A Helical Minibinder Against a DJ-1/PfpI Domain

A histidine sits on a helix of the target, a DJ-1/PfpI domain-containing protein, with lysines and an arginine close by and a pair of alanines a turn further on. A 69-residue minibinder lays its first helix across this surface. All structures here are computed, and effects on binding are inferred from those models rather than measured.

Target sequence: MVPIANGTEEIEAVCIIDTLRRGGVEVTVASVEPQKLVVCSRKTKIEADHLLADVHQENFDVVVLPGGMPGAERLRDSEPLKKLLHRQAAEKRHYAAICAAPAVVLEHHGLMQGHAGTAYPGHSAKLHDQSKVEDRVVVSENVITSRGPGTALEFSLKLIEVLVSRQKAEEVQKGMLVPSF

Starting binder: SELLRQLRLLGIRMNHAIEYVRMDIEEAREKGLPEEEYERIKREFDEMAERLKRDLAQIIEDEEREEAQ

Predicted starting complex, target first:
């Protein structure tokens, strides 16, 4: 599941969606808005597959939060998304966030408790655990975080590694012409 | 220790489950659960949740004492 909102960072959202699909992951794109069409932070228009309100009770192996402002704030304020994320955490299912979202969404809702993570510079100061905030991608049990558009490929490849396999992640990395990190 | 780390993580997951169920109870109220039933269910759940938090905190505290010996 990749939730999106008006003001979502389109590089991060599209990179996550495209890279995970290359890894054989079934990706549902869901809008937290009243409509499927989202206008991203730099005006790219993306039409989600579903409204989040219609699909948030389904089971997902991972929920992956793109950043962007005000996109991250709109994700934070979605009650269906908050409910889904608490269920992910309670069931020890994966949830992940990049850029502003680790701080604005996850830390805000207490979903970083017990976990080290990272975020976009500035936002990373809000994380309660500062031990890994300079790392480009942090894996802490079922929680995976990263820093911004420039780390979105690394973040997405790490998600393939965790969800599918290291071999699949390497295959996708080579096919996308991504150098070693 | 690894056992204490896993027990603390379990406590965190328990708190997320409690929050999820509280959100379900509020949603049921919004969907027409009678106010008297809502108040009873909410009270009974909150009492159970408090007991679970206390019991797990006691288990963690006991393990901390054993590992300090």

Each variant is compared with the parent sequence, meaning the best design so far. Mutations are always in the binder.

His16 to Gln replaces a ring that hydrogen-bonds to target His86 and rests against His86, Ala89, Ala90 and Leu111. The variant is predicted to lose much of its affinity and is dropped. No reliable complex emerges. Glutamine can also form hydrogen bonds, so the shape of the imidazole probably matters.

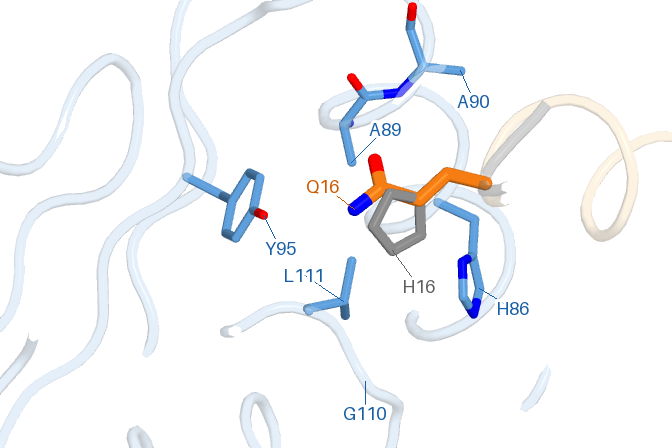
His16 to Gln overlaid on the parent pose near target His86, Ala89, Ala90 and Leu111, with the old side chain gray, the new one orange and target residues blue. Only one of the repeated predictions is pictured each time, with dashes for its possible hydrogen bonds; a bond that most other predictions lack is treated as absent in the text.

Leu3 to Phe alters a first-helix position with no lasting target contact. Relative to the parent sequence, it is predicted to bind better, and it is carried forward. The phenylalanine also stays clear of the target, so contacts do not explain the gain.

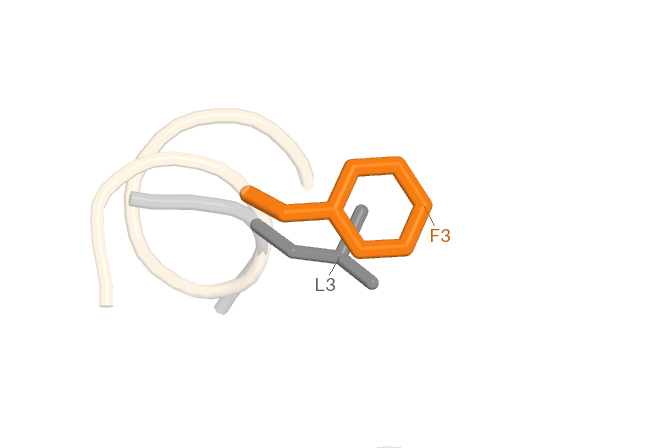
Leu3 to Phe, with no target residue close enough to show.

His16 to Tyr, Glu19 to Met and Asp24 to Gln come together. His16 and Glu19 both meet target His86, while Asp24 forms a salt bridge with Lys83. For predicted binding, the combination is strongly detrimental and is discarded. The model finds no convincing placement. A bulkier ring and the loss of acids facing a basic surface could each contribute.

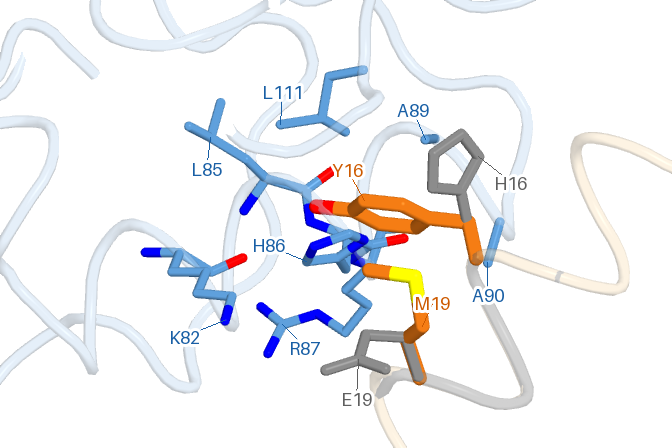
His16 to Tyr and Glu19 to Met overlaid on the parent pose near target Lys82, His86, Ala89 and Ala90.

Glu66 to Arg reverses a charge late in the second helix, where the glutamate holds no target partner. The modelled interaction is essentially undisturbed, and the parent sequence stays. The arginine finds no partner either.

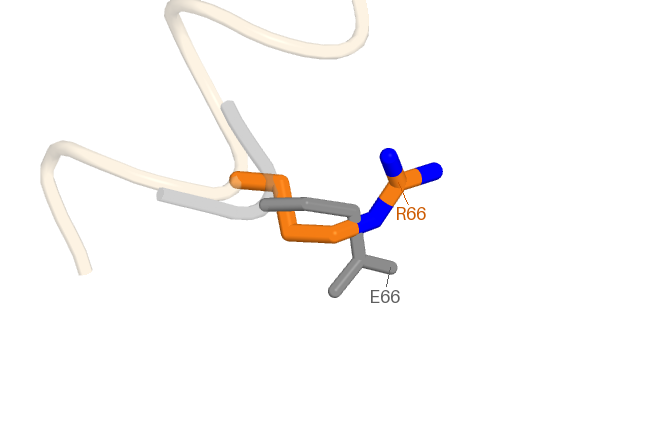
Glu66 to Arg, with no target residue in range.

Arg22 to Gln removes a first-helix charge that does not engage the target. Following this mutation, predicted binding is enhanced, and the variant becomes the parent sequence. Gln22 makes no contact itself, but binder Arg13 gains a hydrogen bond to the backbone of target Ala90 and eases away from the like charge of Lys92. Binder Tyr20 hydrogen-bonds to target Arg87, and Met23 reaches His86. Less positive charge may suit this basic site, though the effect appears indirect.

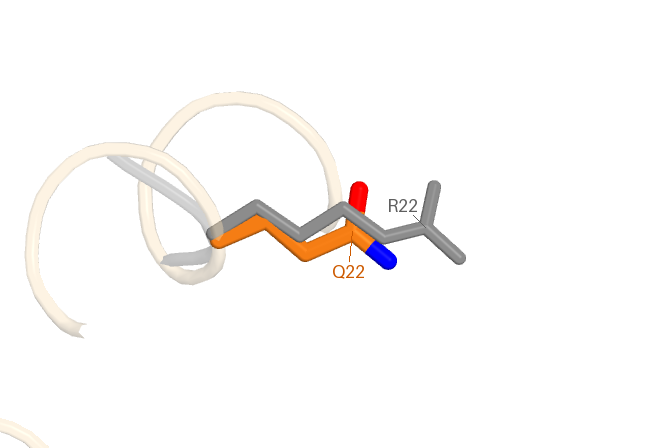
Arg22 to Gln, with no target residue nearby.

Glu44 to Asp shortens a second-helix acid that just grazes target Arg87. The models mark it a loser for binding, and it is set aside. Asp44 falls short of the target. Binder Glu19 gains a salt bridge to target Lys82, but Gln6 and Arg13 lose their hydrogen bonds to Glu141 and Ala90, and the Arg13 charge again approaches Lys92. A shift in the whole pose may be responsible.

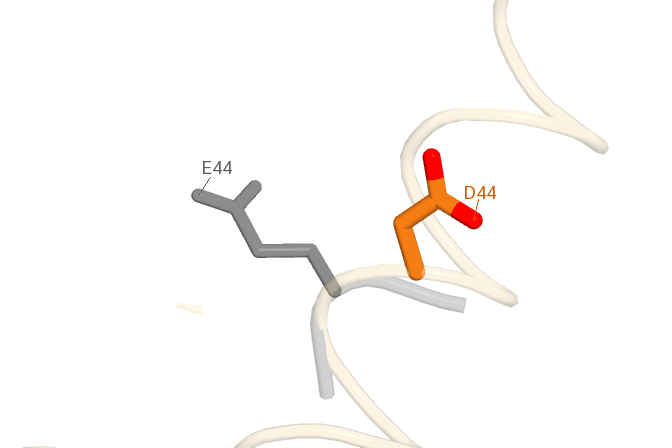
Glu44 to Asp, with the parent overlaid on the new pose and no target residue in range.

Arg8 to Asn and Val21 to Thr, at first-helix positions without steady target contacts, are next combined with Glu44 to Asp, at the edge of target Arg87. This variant is expected to gain affinity, and all three mutations pass into the parent sequence. None of the new residues holds onto the target. Elsewhere, binder His16 settles against target His86 and Glu19 pairs with Lys82, although Arg51 nears the like-charged Arg93. Since Asp44 alone fared worse, its effect either depends on context or is outweighed, and no single mutation can take the credit.

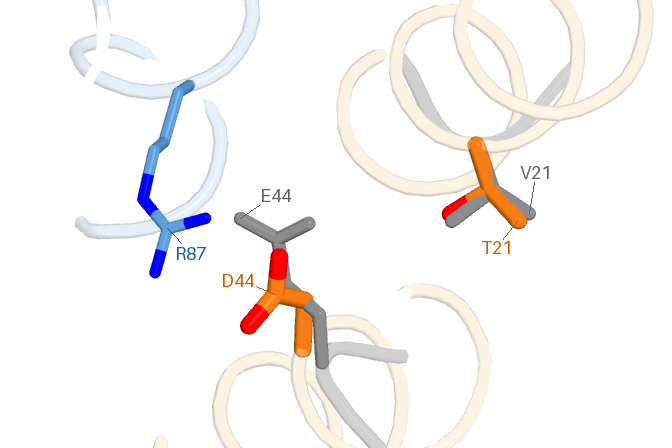
Glu44 to Asp and Val21 to Thr, shown with target Arg87.

Ala17 to Gly removes a first-helix methyl group that brushes target Ala90. It is predicted to bind about as well as the parent sequence, which is retained. The glycine keeps the same marginal contact. Binder Tyr20 and Asp24 add packing on target His86 and Lys83, while Met48 leaves Glu91, and these shifts may cancel.

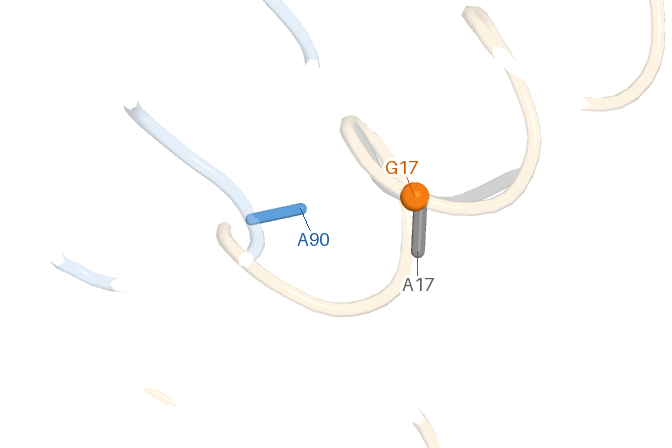
Ala17 to Gly beside target Ala90.

Glu27 to Leu, Asp44 to Leu and Arg51 to Pro involve both helices. Glu27 forms a salt bridge with target Lys83, Asp44 is unengaged, and Arg51 lies against Glu91 near Arg93. The set is strongly detrimental to computed binding and is not kept. Leu27 and Pro51 lose touch with the target, Leu44 only skims Arg87, and binder Gln6 loses its bond to Glu141. The missing salt bridge and a proline within a helix are both plausible causes.

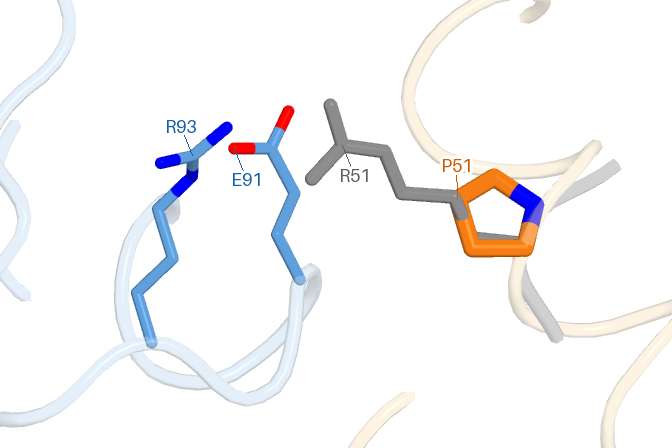
Arg51 to Pro near target Glu91 and Arg93.

Glu47 to Leu exchanges a second-helix acid, free of steady target contacts, for a hydrophobic residue. The predicted interaction is little changed, so the parent sequence stands. The leucine likewise remains outside the interface.

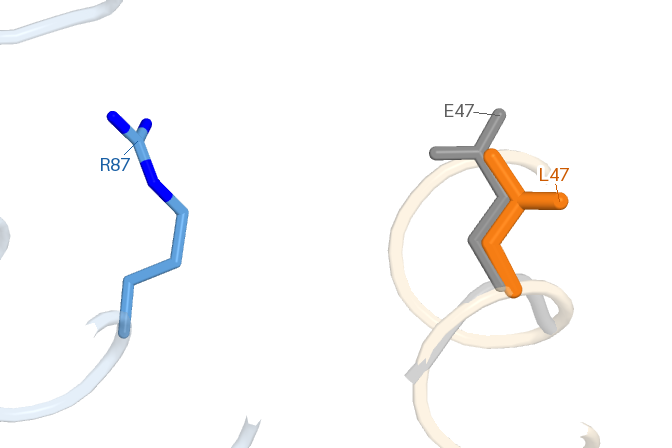
Glu47 to Leu, shown with target Arg87.

Leu9 to Phe, Arg13 to Val and Asp24 to Asn span the first helix. Leu9 rests on target Gly114 and Glu141, Arg13 bonds to the Ala90 backbone and lies along Lys92, and Asp24 pairs with Lys83. After these mutations, predicted binding is sharply reduced, and they are abandoned. No dependable pose remains. Valine cannot supply the arginine's hydrogen bond, nor asparagine a salt bridge, but the individual effects cannot be separated.

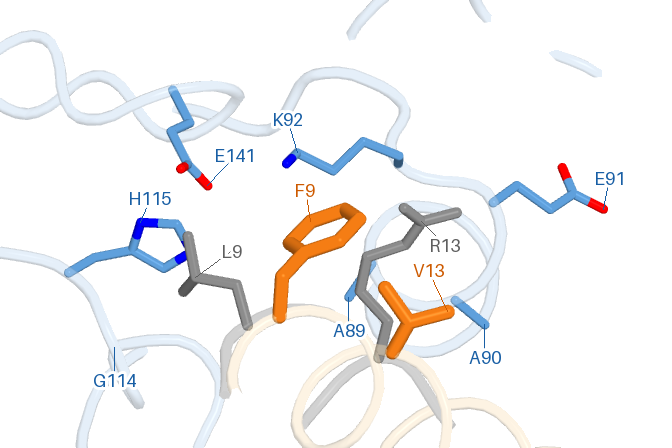
Leu9 to Phe and Arg13 to Val near target Ala90, Lys92, Gly114 and Glu141.

Ile12 to Phe enlarges a first-helix side chain lying against target Gln113. The models rate it neutral for binding, and Ile12 stays. The ring extends to Gly114, and binder Arg13 and Tyr20 add packing on target Ala90, but Tyr20 leaves Lys83 and Arg51 leaves Glu91. This loop seems to accept extra bulk without rewarding it.

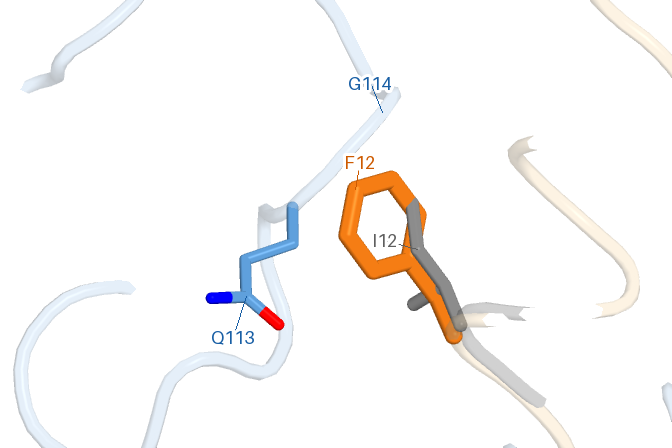
Ile12 to Phe against target Gln113 and Gly114.

Arg13 to Tyr, His16 to Phe and Arg51 to Tyr place aromatic side chains where the old residues meet target Ala90 and Lys92, the His86 patch, and Glu91, respectively. The variant is expected to lose affinity heavily and is rejected. Its placement is uncertain. Phenylalanine offers a ring but no hydrogen bond to His86, although either tyrosine may share the blame.

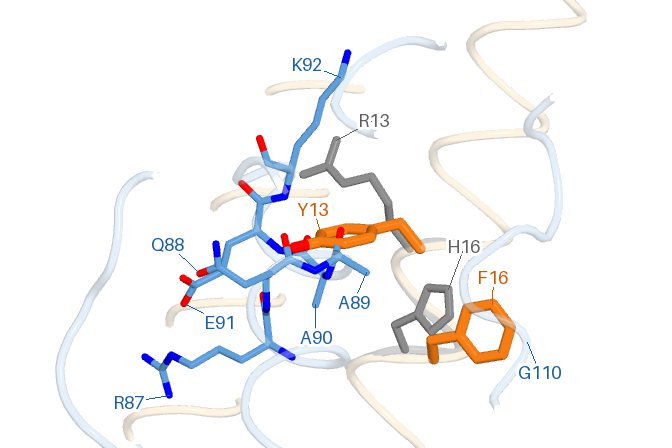
His16 to Phe and Arg13 to Tyr overlaid on the parent pose near target Ala89, Ala90 and Lys92.

Met23 to Pro changes a residue nestled against target Lys82, Lys83 and His86. Relative to the parent sequence, it is predicted to bind far worse, and methionine is retained. No credible complex forms in the model. Proline probably both removes packing and distorts the main binding helix, since it lacks a backbone amide hydrogen.

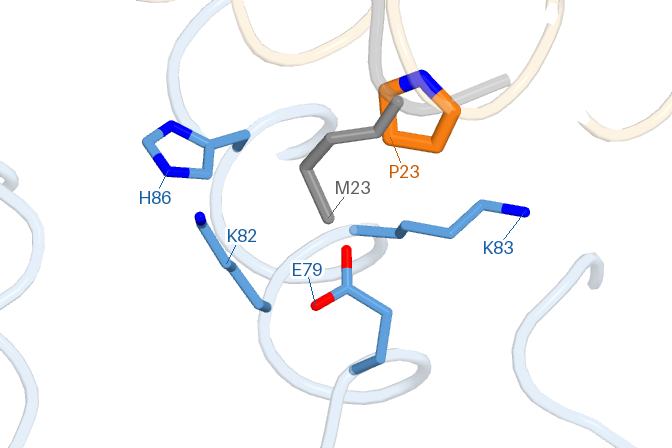
Met23 to Pro near target Lys82, Lys83 and His86.

Arg13 to Ile, on its own, replaces the side chain that reaches the backbone of target Ala90 and runs along Lys92. For predicted binding it is strongly detrimental, and the arginine stays. Again there is no trustworthy pose. Together with the valine and tyrosine variants, this suggests a need for a long, flexible hydrogen-bond donor.

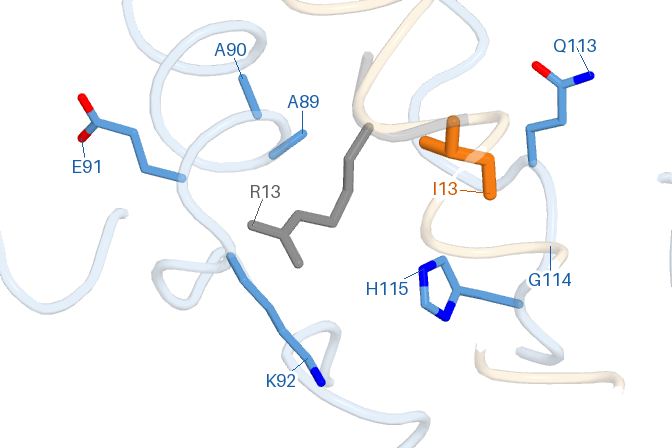
Arg13 to Ile overlaid on the parent pose near target Ala90, Glu91 and Lys92.

The best design carries Leu3 to Phe, Arg8 to Asn, Val21 to Thr, Arg22 to Gln and Glu44 to Asp. Its interface is modelled with confidence, and it is predicted to bind far better than the start, although none of the new residues steadily touches the target.

Final binder: SEFLRQLNLLGIRMNHAIEYTQMDIEEAREKGLPEEEYERIKRDFDEMAERLKRDLAQIIEDEEREEAQ

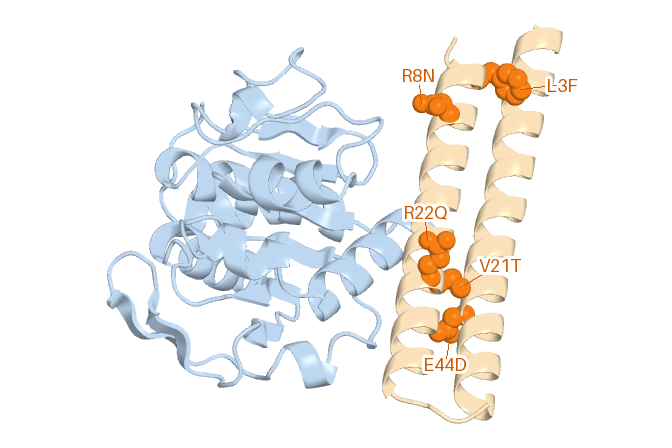
The final complex, with the target pale blue, the binder pale orange and the mutated side chains as orange spheres.

For this target, the predictions favor an unbroken first helix with His16 against target His86, Ala89, Ala90 and Leu111, Arg13 reaching the Ala90 backbone, and a flexible hydrophobic Met23 across Lys82 and Lys83. Single substitutions support these three positions. The modelled contacts also favor acids at binder positions 19, 24 and 27 for the two lysines, Tyr20 against Arg87, and Arg5 and Gln6 as partners for Glu141. Hydrophobic residues at 9 and 12 cover the target's loops, while Met48 and Arg51 meet Glu91. The models argue against replacing His16 or Arg13, placing proline in the helices and, less directly, neutralizing the acids that face the lysines. The predicted gains come from the margins of the interface or beyond it, with the central side chains left intact.